The target is a PB1 domain-containing protein from Hexacorallia.

Target sequence: MFITVLYGDEESLLFNPSCTVVNLLDNIRERCGFSDSGNILDLTDQTGLVLELTDHQSDNASKYLTQKAEYILVEKRVQQTSTSEPNSSPSQDITYVPLLNKLDKFPNYQMRVAQPSPSPASTGGGKHGKTRKGKRRKANGD

Starting minibinder, 78 residues: NSFIIKTELKEFDKYYNLIKSYYKGPYDSFFNVEERNGKWIVVLYYRENGRRERLKFEFDTFEDAERFIFLAERRLAQ

Predicted structure:
């Protein structure tokens, strides 16, 4: 089963999500014509929610993608703040730019990343431990 | 550029042994499909000596290409 990636001027291609995320993104880069750029690629759904696939490069991409669904190709732009703010703590500004030229078919499209869910440690001093144990990389700390 | 093997779905067993010999596991190999000149090309991407390589099969219809990938993925997952 395949997904559809939308890009450019009403262009679309089929991709097999049954591979590692890094292989999928490399294949998208090559077939969609971005081989000559160092652009970091990602996908959003039709509402603009960024999948953040770059955080899961060795995972099977089917964990994050729905068969027969359409996704919009985006560029992840990383801006180092050390050039602008020479203070002690460097940070990164991340923005996402759609690589689909017209979003008219998606009038509610809003580019965004998922919000971290509230941590039980921050809201309820529960002694039964964590309610979500598998998400430590995303949970907090940064 | 690699050459393309023109085939049909009924020849799956003939070409599965070839696929198996090039398949390098689920982290280094994967299938995709491309349309070219009204035909459907199944591409097996695999790595050999650190390079990405391609083995290509041409089908008349998308349905046959899709079924070929499904059969291959199921057998390789054993």
């Amino acid at each position: 089963m395949f997904i559809t990636v939308l890009y450019g001027d009403e262009e679309s291609l089929l991709f097999n999500p049954s591979c590692t995320v890094v292989n999928l993104l490399d294949n998208i880069r090559e077939r969609c014509g971005f081989s000559d750029s160092g652009n970091i690629l990602d996908l959003t759904d039709q509402t603009g929610l960024v999948l953040e696939l770059t955080d899961h490069q060795s995972d099977n991409a089917s964990k994050y993608l729905t068969q027969k669904a359409e996704y919009i190709l985006v560029e992840k732009r990383v801006q180092q703040t050390s050039t602008s703010e020479p203070n002690s703590s460097p940070s990164q500004d991340i923005t996402y730019v759609p690589l689909l030229n017209k979003l008219d078919k998606f009038p509610n499209y809003q580019m965004r990343v998922a919000q971290p869910s509230p941590s039980p440690a921050s809201t309820g001093g529960g002694k039964h431990g964590k309610t979500r144990k598998g998400k430590r990389r995303k949970a907090n700390g940064d | 550029n690699s050459f393309i093997i023109k085939t049909e779905l009924k020849e799956f067993d003939k070409y599965y042994n070839l696929i198996k010999s090039y398949y390098k596991g689920p982290y280094d190999s994967f299938f995709n499909v491309e349309e070219r000149n009204g035909k459907w090309i199944v591409v097996l991407y695999y790595r050999e000596n650190g390079r990405r390589e391609r083995l290509k099969f041409e089908f008349d219809t998308f349905e046959d290409a899709e079924r070929f990938i499904f059969l291959a993925e199921r057998r390789l997952a054993q």

All structures and outcomes here are computed, and none has been measured in the lab.

What happens when the binder takes the swaps F3L/K24G/R52W? The mutant ranks better and becomes the working design. R52, on strand 4, only grazes target D26, whereas W52 rests against the target's helical N23, and binder E66 picks up target M1. The other two swaps sit in loops with no lasting target contact. The broad tryptophan ring may help by covering more surface, though the three swaps share the credit.

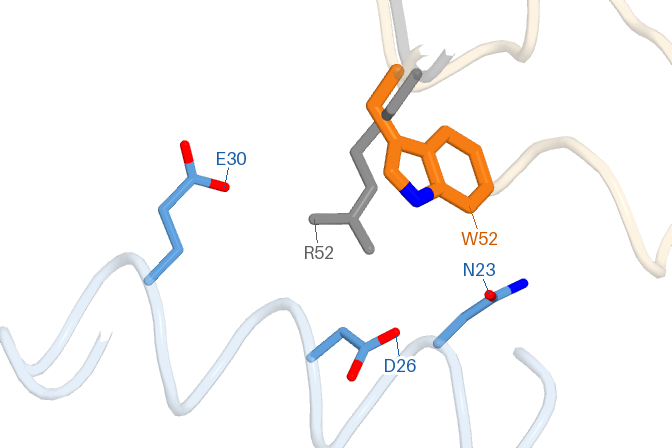
R52W beside target N23, D26 and E30, with the old side chain gray, the new one orange and target residues blue. Throughout, dashed lines are the polar contacts of just the one model drawn; only those that persist from model to model count as bonds in the text.

What does Y27E/V33P/R74A do? Predicted affinity is higher, and all three swaps carry forward. Loop residue E27 keeps the tyrosine's contacts with target T20 and N23, while position 74 stays off the interface. On strand 2, P33 still meets target F2 but gives up L14 and a backbone hydrogen bond to R31. Binder E66 loses target M1, but E34 gains packing and a salt bridge with target R31, which may compensate.

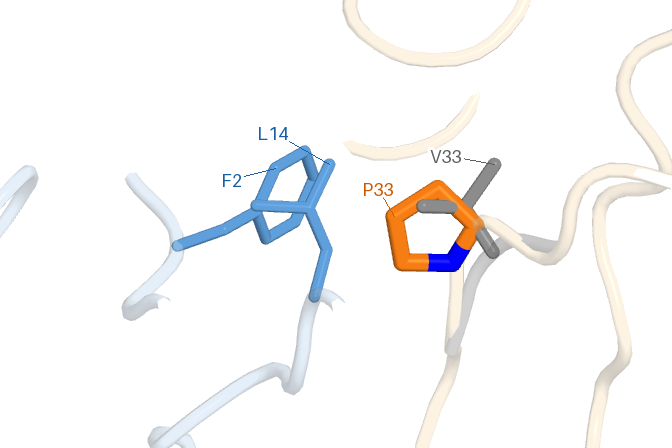
V33P with target F2 and L14.

How does F31E/Y45L/F62V fare? It ranks far worse, with no reliable pose, so only the old contacts offer clues. Binder F31 hydrogen bonds through its backbone to target N16, Y45 on strand 3 hydrogen bonds to target N27, and F62 on helix 2 lies against target F2 and L14. Leucine lacks tyrosine's hydroxyl, and valine probably covers less of that hydrophobic patch.

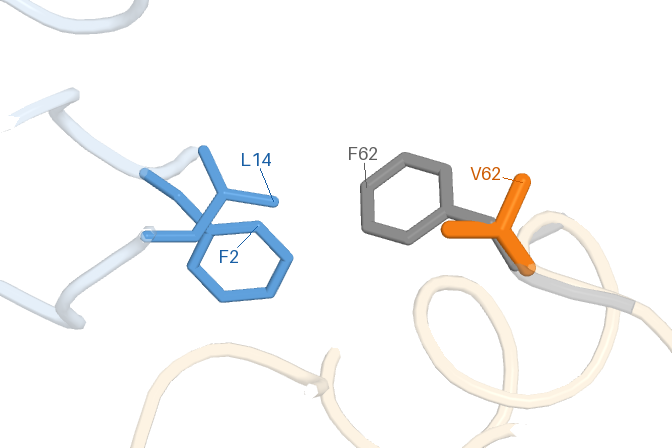
F62V laid onto the working design's pose, near target F2 and L14.

What about E27L/E66W/E73S? These swaps are predicted to impair binding severely, and the complex cannot be modelled with confidence. In the working design, E27 touches target T20, while E66 and E73 on helix 2 reach target F2 and N16. Tryptophan may crowd F2, and serine may be too short to keep the hydrogen bond to N16.

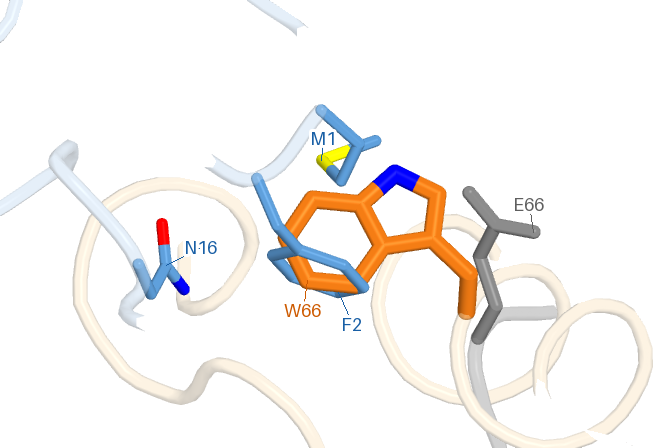
E66W on the working design's pose, with target M1, F2 and N16.

Where does P33V/T61S land? Far below the working design in the ranking. Valine restores the contact with target L14 and the backbone bond to R31, but binder E34 stops packing against R31. Loop position 61 stays clear of the target either way. The contacts hardly explain so large a drop, but proline's rigid backbone may hold strand 2 in a useful shape.

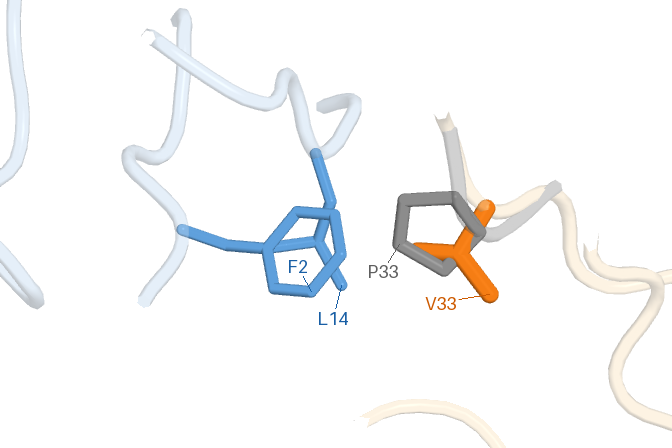
P33V next to target F2 and L14.

What comes of N32R/E34G/F70H? Predicted affinity is much lower, and no convincing pose emerges. On strand 2, N32 hydrogen bonds to target N27 and the backbone of N16, and E34 pairs with target R31. On helix 2, F70 touches target M1. Removing the acid and adding an arginine plausibly turns attraction to R31 into repulsion, and glycine may also loosen the strand.

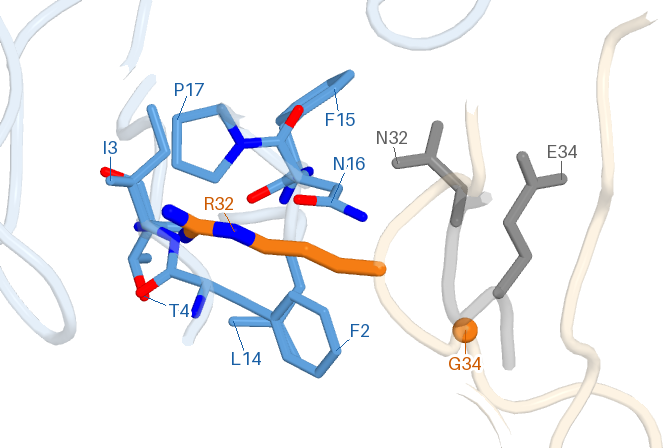
N32R/E34G placed on the working design's pose, with target residues including L14, F15 and N16.

How does F30N/F59L compare? It ranks better and takes over as the working design. F30, on strand 2, lies against target C19, N23 and N27. The smaller N30 keeps C19 and adds a hydrogen bond to the backbone of target N16.

Close by, binder P26 gains backbone hydrogen bonds to target T20 and N23, and S29 gains one to N23, while E27 and W52 let go of N23. Position 59, on strand 4, has no stable target contact, so the likelier explanation is that asparagine lets the neighboring loop settle onto the target.

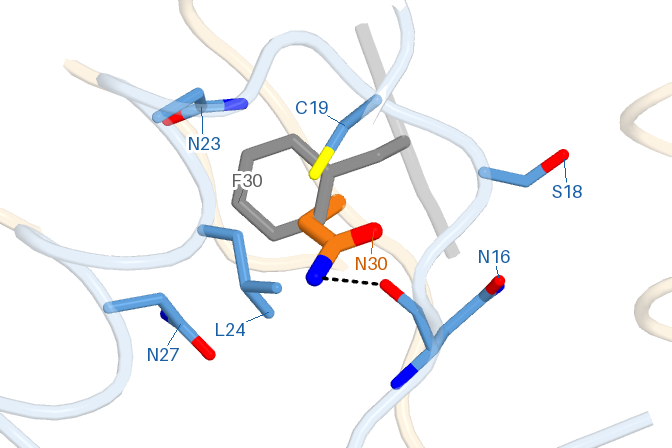
F30N among target N16, C19, N23 and N27.

What is the effect of P33W/F62W? The pair is predicted to impair binding sharply. W33 adds target N16 and a backbone bond to R31 to the proline's current contacts, F2 and L14. W62 extends from target F2 to L14. However, binder E34 loses its packing and salt bridge with target R31, and W40 loses target L14. Two bulky rings on one patch probably displace their neighbors.

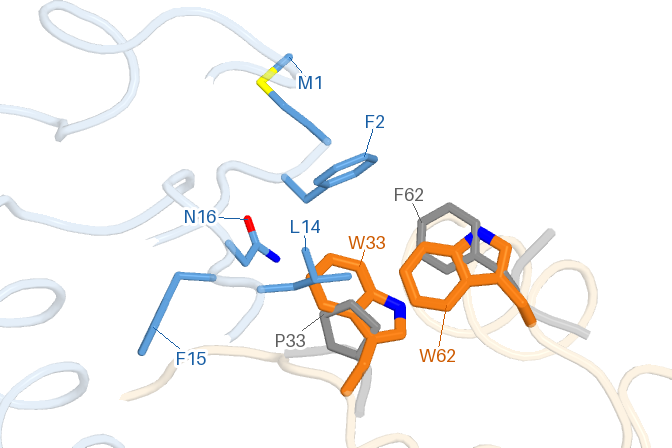
P33W/F62W with target F2, L14 and N16.

And N30F/P33V/F70E? This mutant ranks much worse. F30 regains target N23 and N27, V33 touches the same residues as the proline, and E70 reaches target M1. Binder E27 and W52 return to target N23, and N32 meets target F15. Gone are position 30's hydrogen bond to target N16 and the backbone bonds of P26 and S29. That reversal suggests the loop's hydrogen bonds depend on position 30 and are worth more than aromatic packing there.

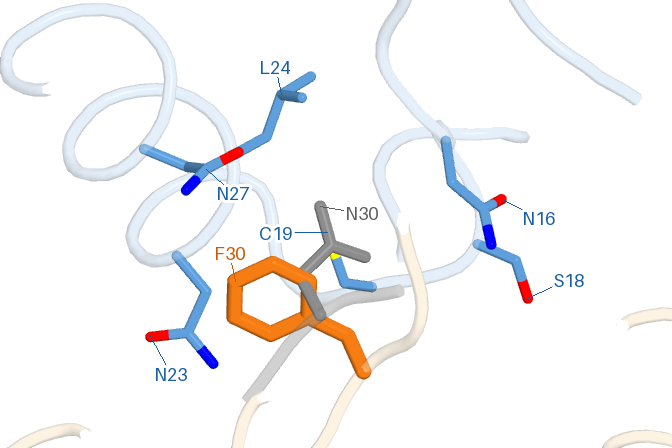
N30F beside target N16, C19, N23 and N27.

How does the design respond to E27L/D28A/R54A? Its predicted affinity falls steeply, and its placement becomes uncertain. In the binder's loop, E27 rests on target T20 and D28 just brushes target N23. R54, on strand 4, packs against target E30 and forms a salt bridge with it. Alanine cannot supply that charge pair, although the loop swaps may also contribute.

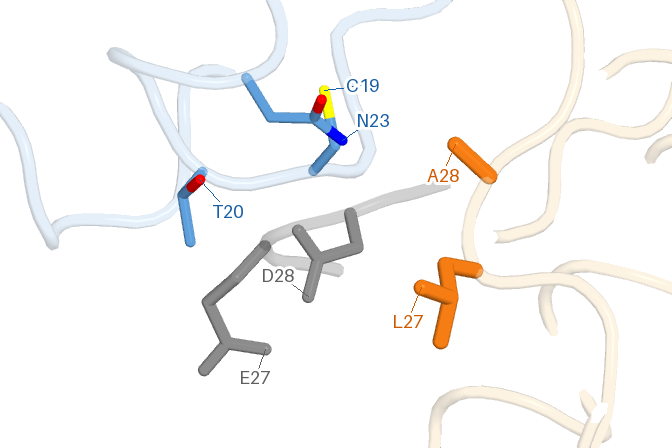
E27L/D28A overlaid on the working design's pose, near target C19, T20 and N23.

What does D28Q/S29Q/E34D bring? A far worse rank and no dependable pose. Binder D28 contributes little direct contact, but S29 bonds through its backbone to target N23, and larger side chains could reshape this loop. Aspartate keeps the charge of E34 but is a carbon shorter, perhaps too short to pair well with target R31.

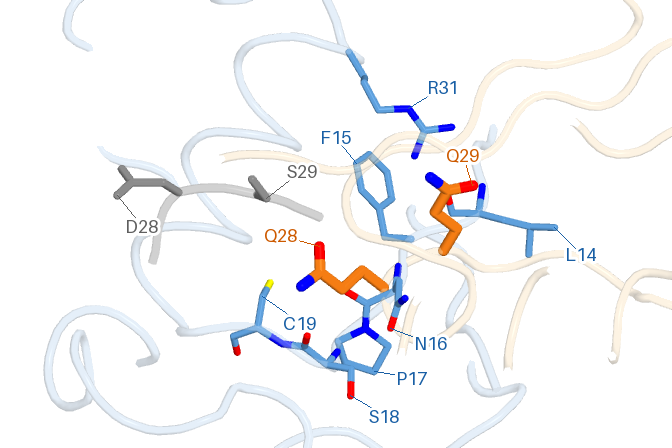
D28Q/S29Q on the working design's pose, with target residues including N16, S18 and C19.

What happens with R47Q/F62Y? Predicted affinity is far lower, and the model finds no trustworthy arrangement. R47, on strand 3, forms a salt bridge with target D26 that neutral glutamine cannot reproduce. Tyrosine adds a polar hydroxyl to the ring that meets target F2. Either change could be responsible.

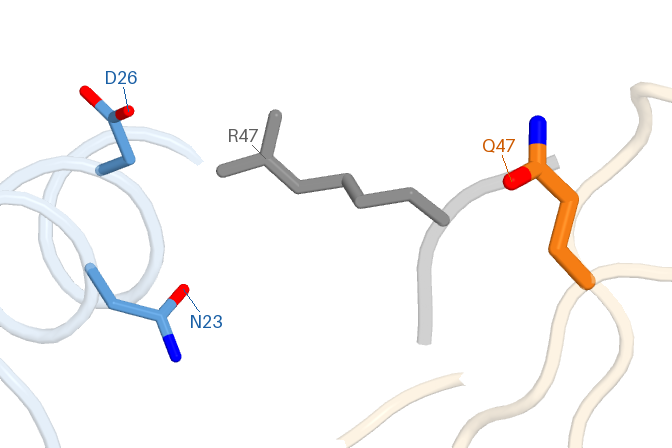
R47Q laid onto the working design's pose, by target N23 and D26.

How does W52R/E66W/E73H turn out? It ranks well below the working design, with no clear binding pose. By now W52 spans target D26, N27 and E30, and a flexible arginine may not replace that flat surface, even beside two acids. On helix 2, the mutant again puts tryptophan near target F2 and changes the residue that hydrogen bonds to target N16.

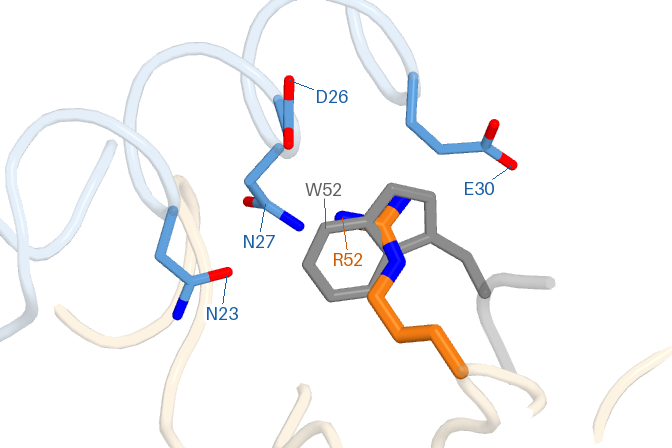
W52R set on the working design's pose, with target N23, D26, N27 and E30.

What about E27L/E34Q/Y45L? The combination is predicted to impair binding greatly, leaving the pose unresolved. Besides changing the residue on target T20, it alters two partners of target R31. Glutamine has the length of E34 without the charge. Leucine has neither the ring nor the hydroxyl of Y45, which now packs on target N27 and R31 and hydrogen bonds to the latter.

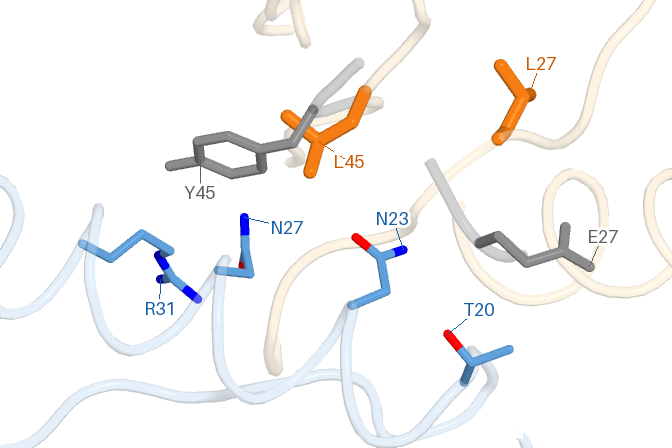
Y45L/E27L on the working design's pose, with target T20, N23, N27 and R31.

Where does D28I/S29A/E34D rank? Far lower than the working design, and without a credible pose. Two nonpolar side chains enter the binder loop beside target N23. Alanine could in principle keep the backbone bond of S29, so suspicion falls on the loop's shape or on the shortened acid facing target R31. The mutant cannot separate the two.

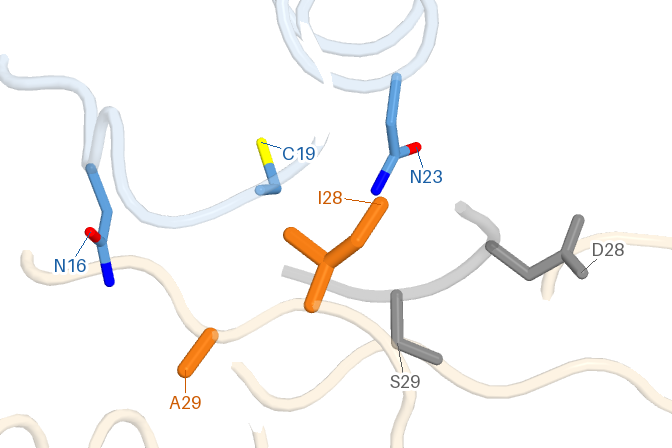
D28I/S29A placed on the working design's pose, near target N16, C19 and N23.

What follows from D28W/F62N/E66I? Predicted affinity drops heavily, and the binder has no well-defined position. Binder F62 and E66 both lean on target F2. Polar asparagine is probably a poor partner for that ring, and branched isoleucine may fit differently from glutamate. Tryptophan also adds bulk where D28 only skims target N23.

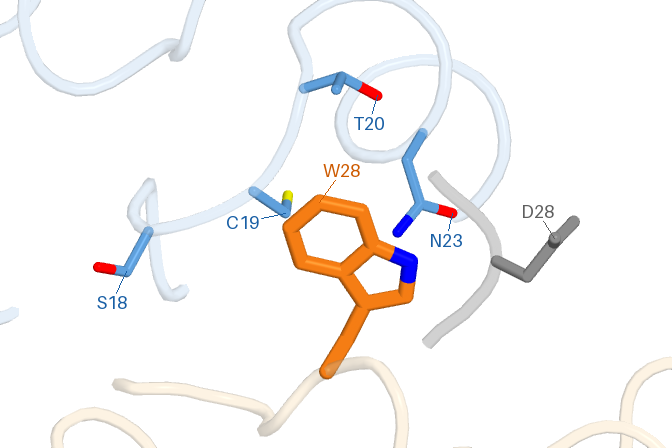
D28W laid onto the working design's pose, beside target C19, T20 and N23.

How does N32D/R47T/I69S fare? It ranks far worse, with no pose firm enough to read. Binder N32 hydrogen bonds to target N27 and the N16 backbone, and aspartate lacks its ability to donate such bonds. Threonine gives up R47's salt bridge to target D26, and serine removes the hydrophobic bulk that I69, on helix 2, sets against target F2. All three are plausible costs.

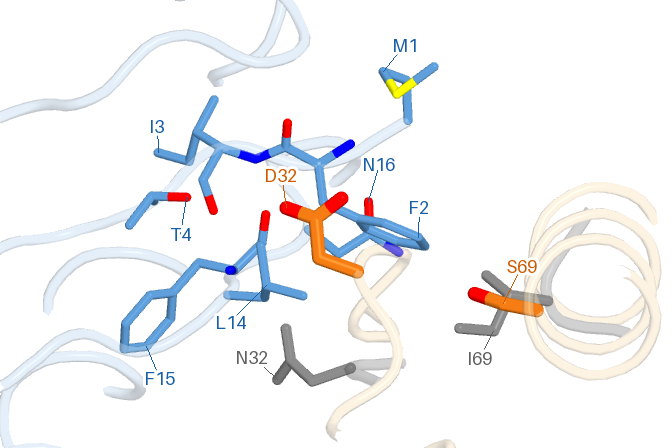
N32D/I69S on the working design's pose, with target residues including F2, F15 and N16.

The best design overall carries F3L/K24G/Y27E/F30N/V33P/R52W/F59L/R74A. It ranks far better than the start, and its interface is predicted with confidence.

Final sequence: NSLIIKTELKEFDKYYNLIKSYYGGPEDSNFNPEERNGKWIVVLYYRENGRWERLKFELDTFEDAERFIFLAEARLAQ

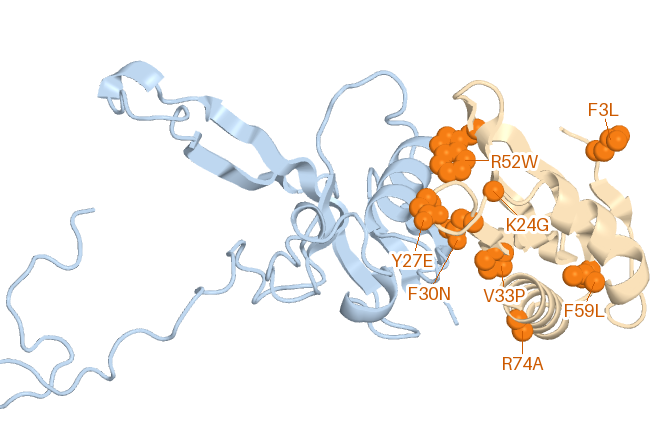
The whole final complex, with the target pale blue, the binder pale orange and the side chains that differ from the start as orange spheres.

So what does this target want? Because the swaps came in groups, single-position preferences are inferences. Along target N16 to N23, the predictions favor hydrogen bonds: from the binder backbone at P26, S29 and F31, from asparagines at 30 and 32, and from E73. At target F2 and L14, they favor close packing of moderate bulk, with P33 meeting both, W40 on L14, and F62, E66 and I69 on F2.

On the target's helix, they favor matched charges, with R47 opposite target D26, R54 opposite E30 and a full-length glutamate at 34 opposite R31. The aromatic faces of binder Y45 and W52 cover the surface around target N27.

The predictions disfavor mutants that remove or shorten those charged partners, add tryptophans around target F2, replace binder P33 or F62, or rework binder positions 28 and 29. Extra contacts alone are a poor guide, since several mutants gain some and still rank far worse.